Minibinder design against ribosome-binding factor A

The starting design is a helical minibinder of 93 residues that sits against ribosome-binding factor A mainly through its second and fifth helices.

Target sequence: MDQKRLKRLEELLKEEIASLIASGEVRDPRVNTFVSVTRVEPSRDGSTAKVWVSCLSEEEGAAALAAQGLNSAAGFIQSQIGRRVRLRLTPVLRFLEDRGIREGFEMTEKIKEILKE

Starting design: QRALRAFARAFARLDENELRIAMRYAQRGEPKKFVDYLRRVLKRLDPEHRDEIDEIMDLIEDALEDKDFFKSASDYGNFFIQLYRIMRRLAAQ

The predicted pose of the binder on its target:
Amino acid sequence: MDQKRLKRLEELLKEEIASLIASGEVRDPRVNTFVSVTRVEPSRDGSTAKVWVSCLSEEEGAAALAAQGLNSAAGFIQSQIGRRVRLRLTPVLRFLEDRGIREGFEMTEKIKEILKE
Amino acid sequence: QRALRAFARAFARLDENELRIAMRYAQRGEPKKFVDYLRRVLKRLDPEHRDEIDEIMDLIEDALEDKDFFKSASDYGNFFIQLYRIMRRLAAQ
């Protein structure tokens, strides 16, 4: 899969996973509406995808717990994506805690620009 | 700087229900409702700094129109998360 198609897949997965979380369709109690998808990284052939998540709470372990709940629901999420969008192959999902090193930095720099900090 | 500190202090006072409402507008990709809601709540929390709050919210409102950066609903959710973290740090100073 070329880089443009991988980028489109990344954006599609990010949108669809975020929608499922926000709608409350992921019924695992470790996943709430304060969870957000920060990054999606599909494999080169689109068969798998890593999905990083963060949450509003800065409480220790909150994002890790959310990732555990999402991994428990990963098959359900994959199935829902397959029903909602036409993909040749719906990726197997692996959810990871976003520790804020990379994606948090880009958004943080954007906010500093906005606020002229 | 003065407006930003006033904004941060008001923002840090948002309670869980207010945070949930703002987060939901962001996650649904509704930046206008997100901005309108925050303006109302922050001004209610700190009525003596309404102009300062409007100054910062105007900057935020203009920035959220950048469709090259905000491509999906989750980008607004990520914005709110990082905004919240930054404001809490600034309010603690």

Binder helix 2 lies over the target loop around Phe34. Helix 5 runs past the target's Ser36 to Thr38 strand, touching target Leu56 on one side and the target helix bearing Met107 and Ile111 on the other. All structures and effects here come from comparing computed models, and none is measured.

1. The first candidate carries Leu19Phe and Leu90Arg. Leu19 rests on target Phe34 and Leu56, and Leu90 on target Glu117. The pair is computed to be unfavorable, so the starting design remains the current lead. The candidate cannot be placed reliably on the target, leaving no contacts to explain the result.

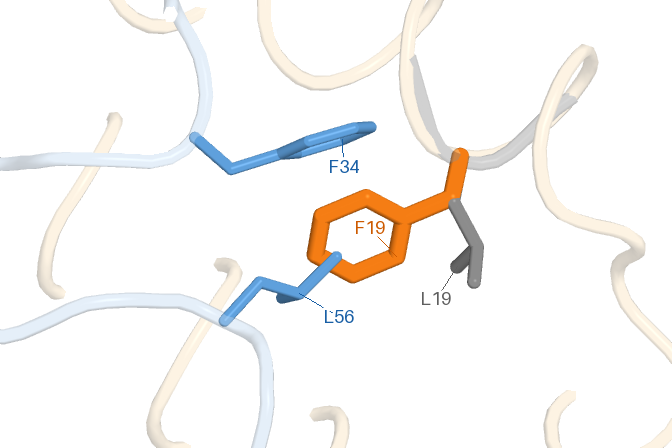
Leu19Phe is overlaid on the earlier pose, with the old side chain gray, the new one orange, and target Phe34 and Leu56 blue. In every panel, a dashed line is a polar contact in that particular model; the description keeps to bonds found in a majority of the models.

2. Ala63Gly, Ala73Ser and Ile86Met come next. Ala63 touches target Ile114, Ala73 has no steady partner, and Ile86 lies against target Thr108 and Ile111. The set is predicted to be helpful and becomes the current lead. Ser73 hydrogen-bonds to target Glu15 through both side chain and backbone, Met86 keeps the isoleucine's partners, and Gly63 only grazes Ile114. Binder Leu59 and Ile60 replace Leu4 against target Leu115. The bonds to Glu15 may explain the gain, though no substitution is tested alone.

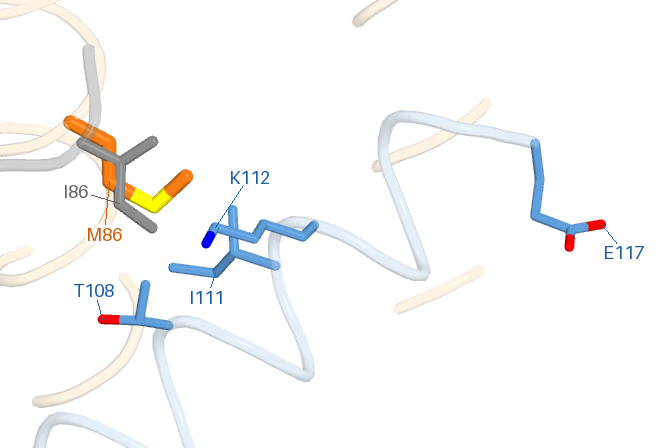
Ile86Met is shown with target Thr108, Ile111, Lys112 and Glu117.

3. This candidate combines Phe69Met, Phe79Tyr and Ile81Trp. Phe69 contacts target Met107 and Lys110, Phe79 target Met107 and Ile111, and Ile81 target Cys55 and Leu56. The changes are predicted to destabilize the complex severely and are dropped. No dependable pose emerges. An added hydroxyl or a bulky indole may fit poorly on these largely nonpolar patches.

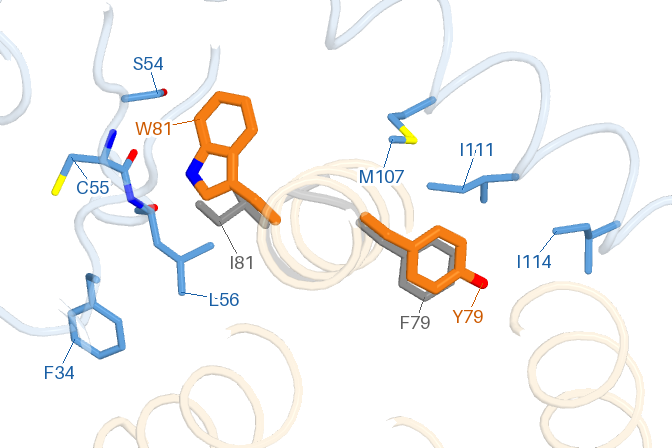
Ile81Trp and Phe79Tyr appear with target residues including Cys55, Leu56, Met107 and Ile111.

4. The substitutions are Gln27Trp, Ile60Val and Asn78Thr. Gln27 hydrogen-bonds to the backbone of target Thr33 and Val35, Ile60 touches target Leu115, and Asn78 bonds to target Ser36 and the Val37 backbone. The result is computed to be unfavorable, and the current lead stands. Trp27 spreads over target Ala18, Ile21, Ala22, Val35 and Ser36, Val60 hardly reaches the target, and Thr78 leans on target Met107. The added packing probably fails to make up for the hydrogen bonds lost with both amides.

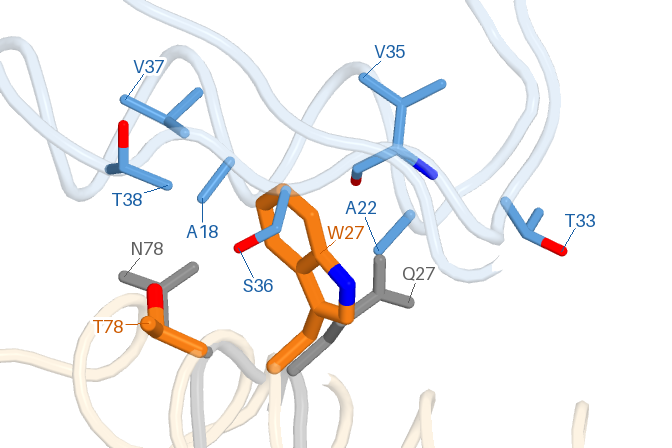
Gln27Trp and Asn78Thr are drawn with target Ala18, Ala22, Thr33 and Val35 to Thr38.

5. Leu59Phe and Phe70Leu alter residues facing one target helix, where Leu59 meets target Leu115 and Phe70 covers target Met107, Lys110 and Ile114. Predicted to be harmful, the pair is discarded. Phe59 now lies on target Met107, Lys110 and Ile111, while Leu70 holds no lasting contact. Binder Asp66 loses its salt bridge to target Lys110 and approaches the like charge of target Glu106. The ring at position 70 may help keep this region aligned.

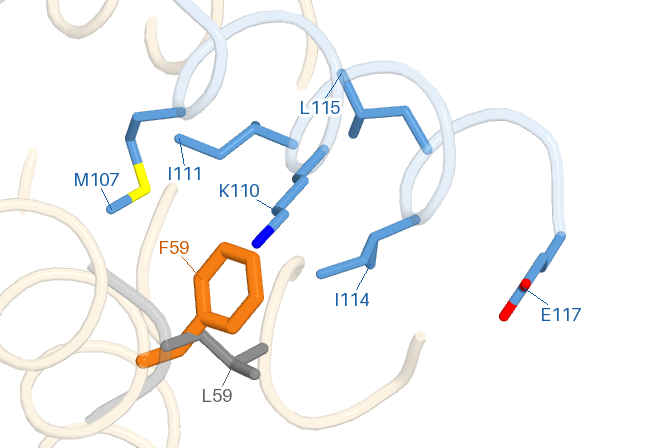
Leu59Phe is shown with target Met107, Lys110, Ile111, Leu115 and their neighbors.

6. Ile60Leu, Asp66Ser and Phe79Gln are tried together. Ile60 touches target Leu115, Asp66 pairs with target Lys110, and Phe79 sits on target Met107 and Ile111. The combination is computed to be strongly unfavorable and is not kept. Its placement is too uncertain to read contacts from, but removing both a charge pair and a hydrophobic ring is a plausible cause.

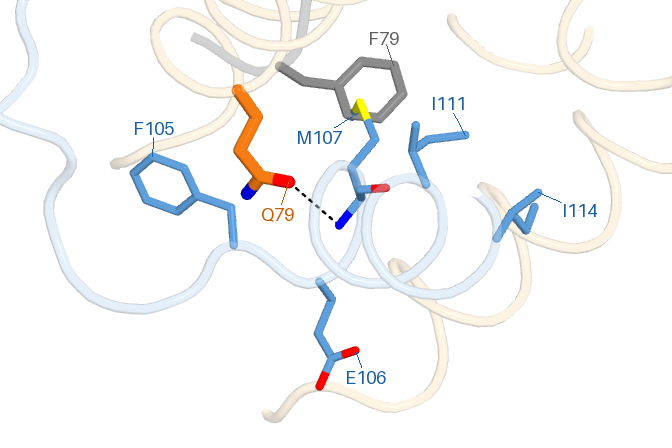
Phe79Gln appears with target Phe105, Glu106, Met107, Ile111 and Ile114.

7. Leu59Met changes a residue resting on target Leu115, and Ser73Thr one bonded to target Glu15. They are predicted to be harmless but bring no gain, so the current lead is unchanged. Met59 still reaches Leu115, and Thr73 keeps the side-chain bond to Glu15, with packing in place of the backbone bond. Both appear to preserve the relevant chemistry.

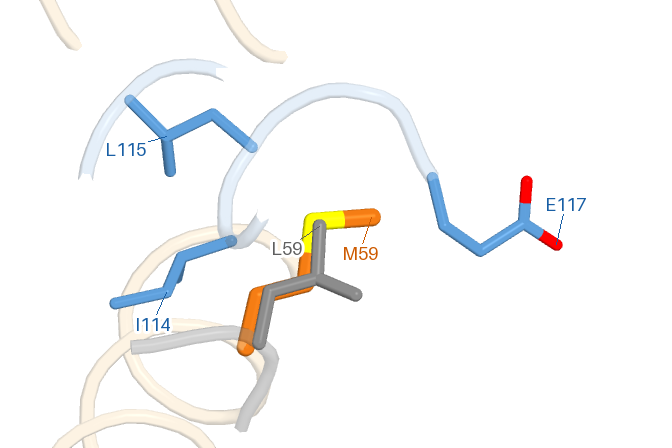
Leu59Met is drawn with target Ile114, Leu115 and Glu117.

8. This candidate has Met23Ile, Leu59Arg, Asn78Leu and Arg85Asn. Met23 touches target Phe34, Leu59 touches target Leu115, Asn78 bonds to the target strand, and Arg85 bonds to the backbone of target Cys55. The set is predicted to be very harmful and is rejected. Ile23 shifts to target Leu56, Arg59 bonds to the Leu115 backbone, Leu78 turns to target Met107, and Asn85 loses touch. The hydrogen bonds given up at positions 78 and 85 likely contribute.

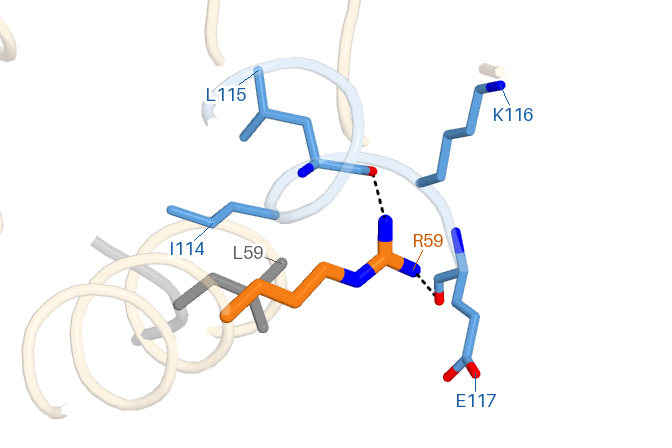
Leu59Arg is shown with target Ile114 to Glu117.

9. Gly77Ala is paired with Asn78Thr. Gly77 only brushes target Ser36, while Asn78 engages target Ser36, Val37 and Thr38. The computed effect is neutral, and neither is adopted here. Ala77 stays at the edge of contact, and Thr78 bonds to Ser36 and rests on target Met107. Threonine's hydroxyl seems able to do part of the amide's job.

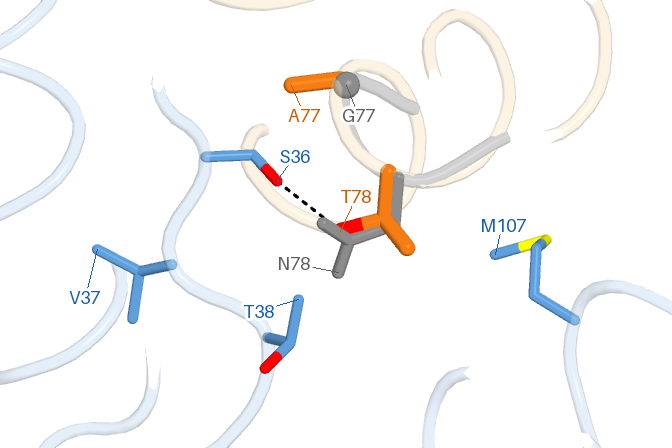
Asn78Thr and Gly77Ala appear with target Ser36, Val37, Thr38 and Met107.

10. Arg20Leu, Gly77Tyr, Arg85Tyr and Arg89His follow. Arg20 contacts target Thr33 and Phe34, Gly77 skims target Ser36, Arg85 bonds to the target Cys55 backbone, and Arg89 forms a salt bridge with target Glu58. Together the substitutions are predicted to destabilize the complex and are set aside. Tyr77 bonds to target Ser54, and Tyr85 to target Ser57 and Arg102. However, Leu20 cannot bond to Thr33, His89 lacks the salt bridge, and binder Gln27 loses its bonds to the target backbone. The large rings may gain contacts by displacing existing ones.

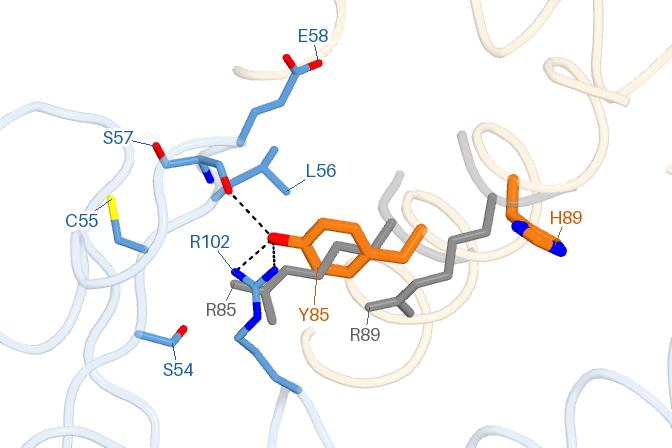
Arg85Tyr and Arg89His are drawn with target Ser54 to Glu58 and Arg102.

11. Phe69Met and Phe80Ile replace two rings, the first lying on target Met107 and Lys110 and the second on target Leu56. This is computed to be unfavorable, and both phenylalanines stay. Met69 retains its partners, but Ile80 has no consistent contact. Binder Met23 also leaves target Phe34, and binder Phe70 leaves target Lys110 and Ile114. The rings may therefore support their neighbors as well as touch the target.

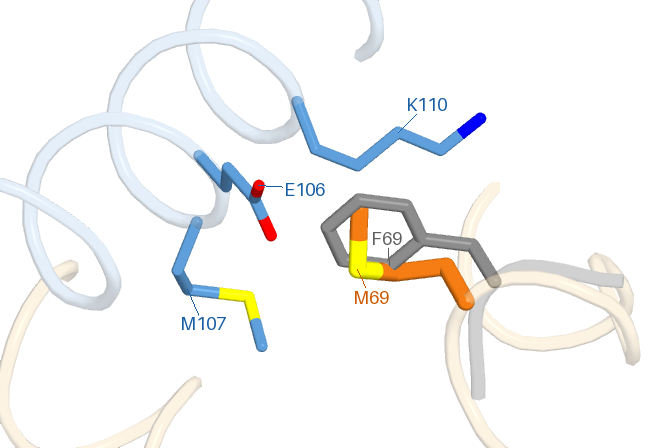
Phe69Met is shown with target Glu106, Met107 and Lys110.

12. The next candidate carries Met23Phe, Leu59Lys, Ser72Thr and Ser74Ala. Met23 meets target Phe34, Leu59 target Leu115, and Ser74 target Lys14, while Ser72 scarcely reaches target Lys14 and Glu15. The set is predicted to stabilize the complex and gives a new current lead. Phe23 covers target Thr33 to Ser36, Lys59 lies along target Leu115 and Glu117, Thr72 meets target Glu11 and Lys14, and Ala74 stays on Lys14. Binder Lys71 and Arg85 gain salt bridges to target Glu11 and Glu58, respectively. Broader packing and charge pairing may both contribute.

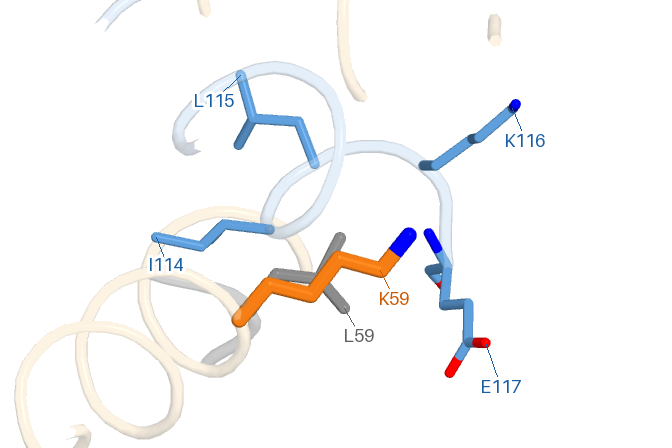
Leu59Lys appears with target Ile114 to Glu117.

13. Arg20Lys and Asn78Thr change a residue on target Phe34 and one bonded to the target strand. The pair is predicted to be harmless, with no advantage, and the current lead is retained. Lys20 stays on Phe34, and Thr78 bonds to target Ser36 and the Val37 backbone, so both apparently reproduce the old interactions.

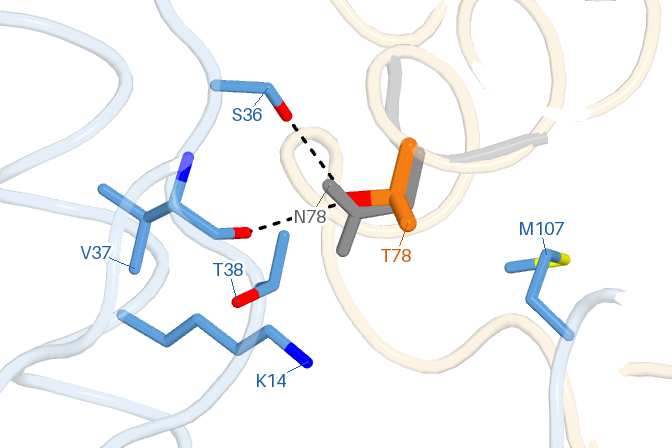
Asn78Thr is drawn with target Lys14, Ser36 to Thr38 and Met107.

14. Lys59Met, Phe79Trp and Leu83Val are combined. Lys59 touches target Leu115 and Glu117, Phe79 target Met107 and Ile111, and Leu83 target Ile111. The candidate is computed to be highly unfavorable and goes no further. It has no trustworthy pose. Since methionine at position 59 is tolerated in candidate 7, a poor fit around Ile111 is the likelier cause.

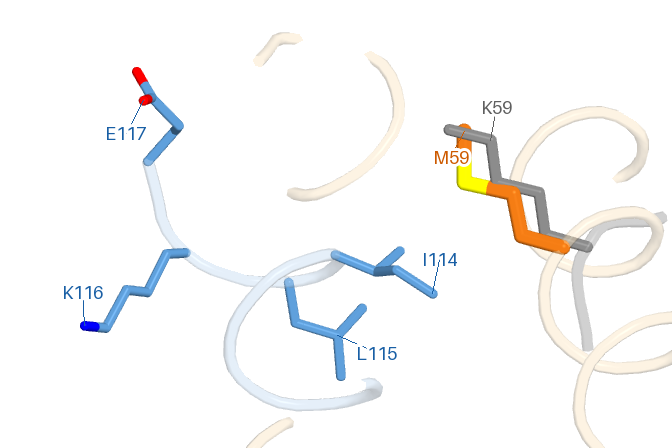
Lys59Met is shown with target Ile114 to Glu117.

15. Here the substitutions are Ile56Trp, Phe70Gln, Lys71Arg and Ala74Glu. Ile56 grazes target Leu115, Phe70 covers target Met107, Lys110 and Ile114, Lys71 pairs with target Glu11, and Ala74 touches target Lys14. They are predicted to destabilize the complex greatly, and the current lead holds. Trp56 settles on Leu115, but the other three disengage, and binder Asp66 loses target Lys110. Polar glutamine probably cannot replace the ring, and glutamate may be too large for position 74 despite the nearby lysine.

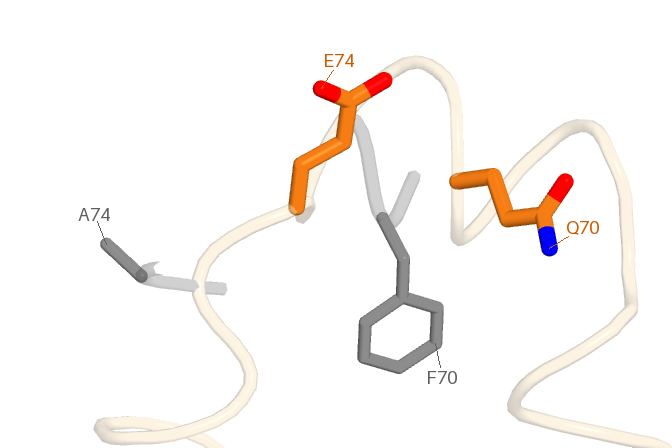
Ala74Glu and Phe70Gln are shown with the old binder overlaid on the new pose and no target residues drawn.

16. This candidate has Arg20Lys, Gly77Ala and Arg88Lys. Arg20 rests on target Phe34, Gly77 brushes target Ser36, and Arg88 forms a salt bridge with target Glu58. Computed to be favorable, all three enter the current lead. Lys20 and Ala77 keep the same contacts, while Lys88 and binder Arg85 both lose their salt bridges to Glu58. The contacts do not explain the gain.

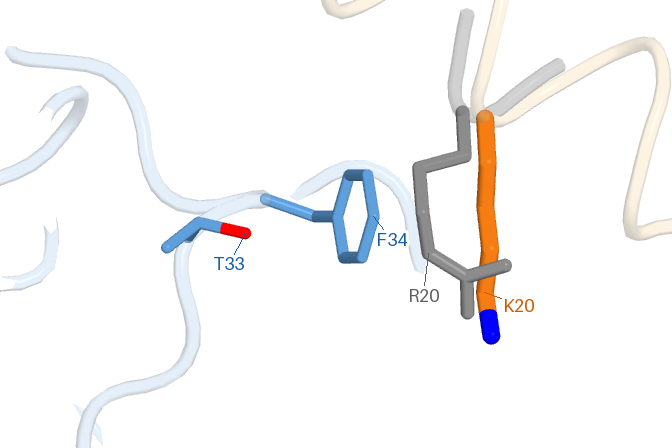
Arg20Lys appears with target Thr33 and Phe34.

17. Arg24Lys and Lys71Arg exchange one basic residue for another at two sites. Arg24 has no regular partner, and Lys71 pairs with target Glu11. The pair is predicted to be helpful and is carried forward. Lys24 hydrogen-bonds to the backbone of target Ala22, and Arg71 keeps the salt bridge while also lying against Glu11. Either addition could account for the improvement.

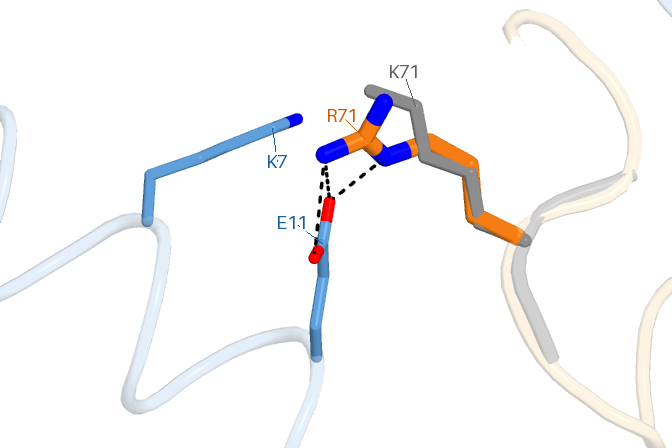
Lys71Arg is drawn with target Lys7 and Glu11.

Candidate 17 is the best design overall, and its complex is predicted to be far more favorable than the starting one, with a confidently modelled interface. It accumulates the substitutions of candidates 2, 12, 16 and 17.

Final design: QRALRAFARAFARLDENELKIAFKYAQRGEPKKFVDYLRRVLKRLDPEHRDEIDEIMDKIEDGLEDKDFFRTSADYANFFIQLYRMMKRLAAQ

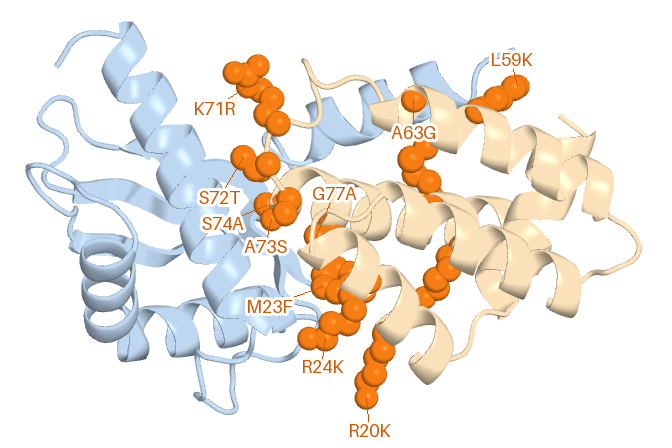
The whole final complex shows the target in pale blue and the binder in pale orange, with side chains that differ from the start as orange spheres.

The predictions favor hydrophobic cover for the target helix from Met107 to Leu115, supplied by binder Ile60, Phe69, Phe70, Phe79, Leu83 and Met86, with Asp66 pairing with target Lys110. They also favor nonpolar and aromatic side chains on the target loops: binder Phe23 on target Phe34, and binder Leu19, Phe80, Ile81 and Tyr84 on target Leu56.

Exposed target backbone is best met in the models by hydrogen-bonding side chains, namely binder Lys24, Gln27, Asn78 and Arg85, with threonine tolerated at 78. Against target Glu11, Lys14 and Glu15, the favored binder pattern is a basic residue at 71, small hydroxyl residues at 72 and 73, a small residue at 74 and aspartate at 75.

Because every candidate changes several residues, the cautions are inferences. All candidates that replace Phe79 or Phe70 are computed to be unfavorable, strongly so for Phe79 even when the replacement is aromatic. The predictions also argue against trading the hydrogen bonds of positions 27, 78 and 85 for bulk or nonpolar contact.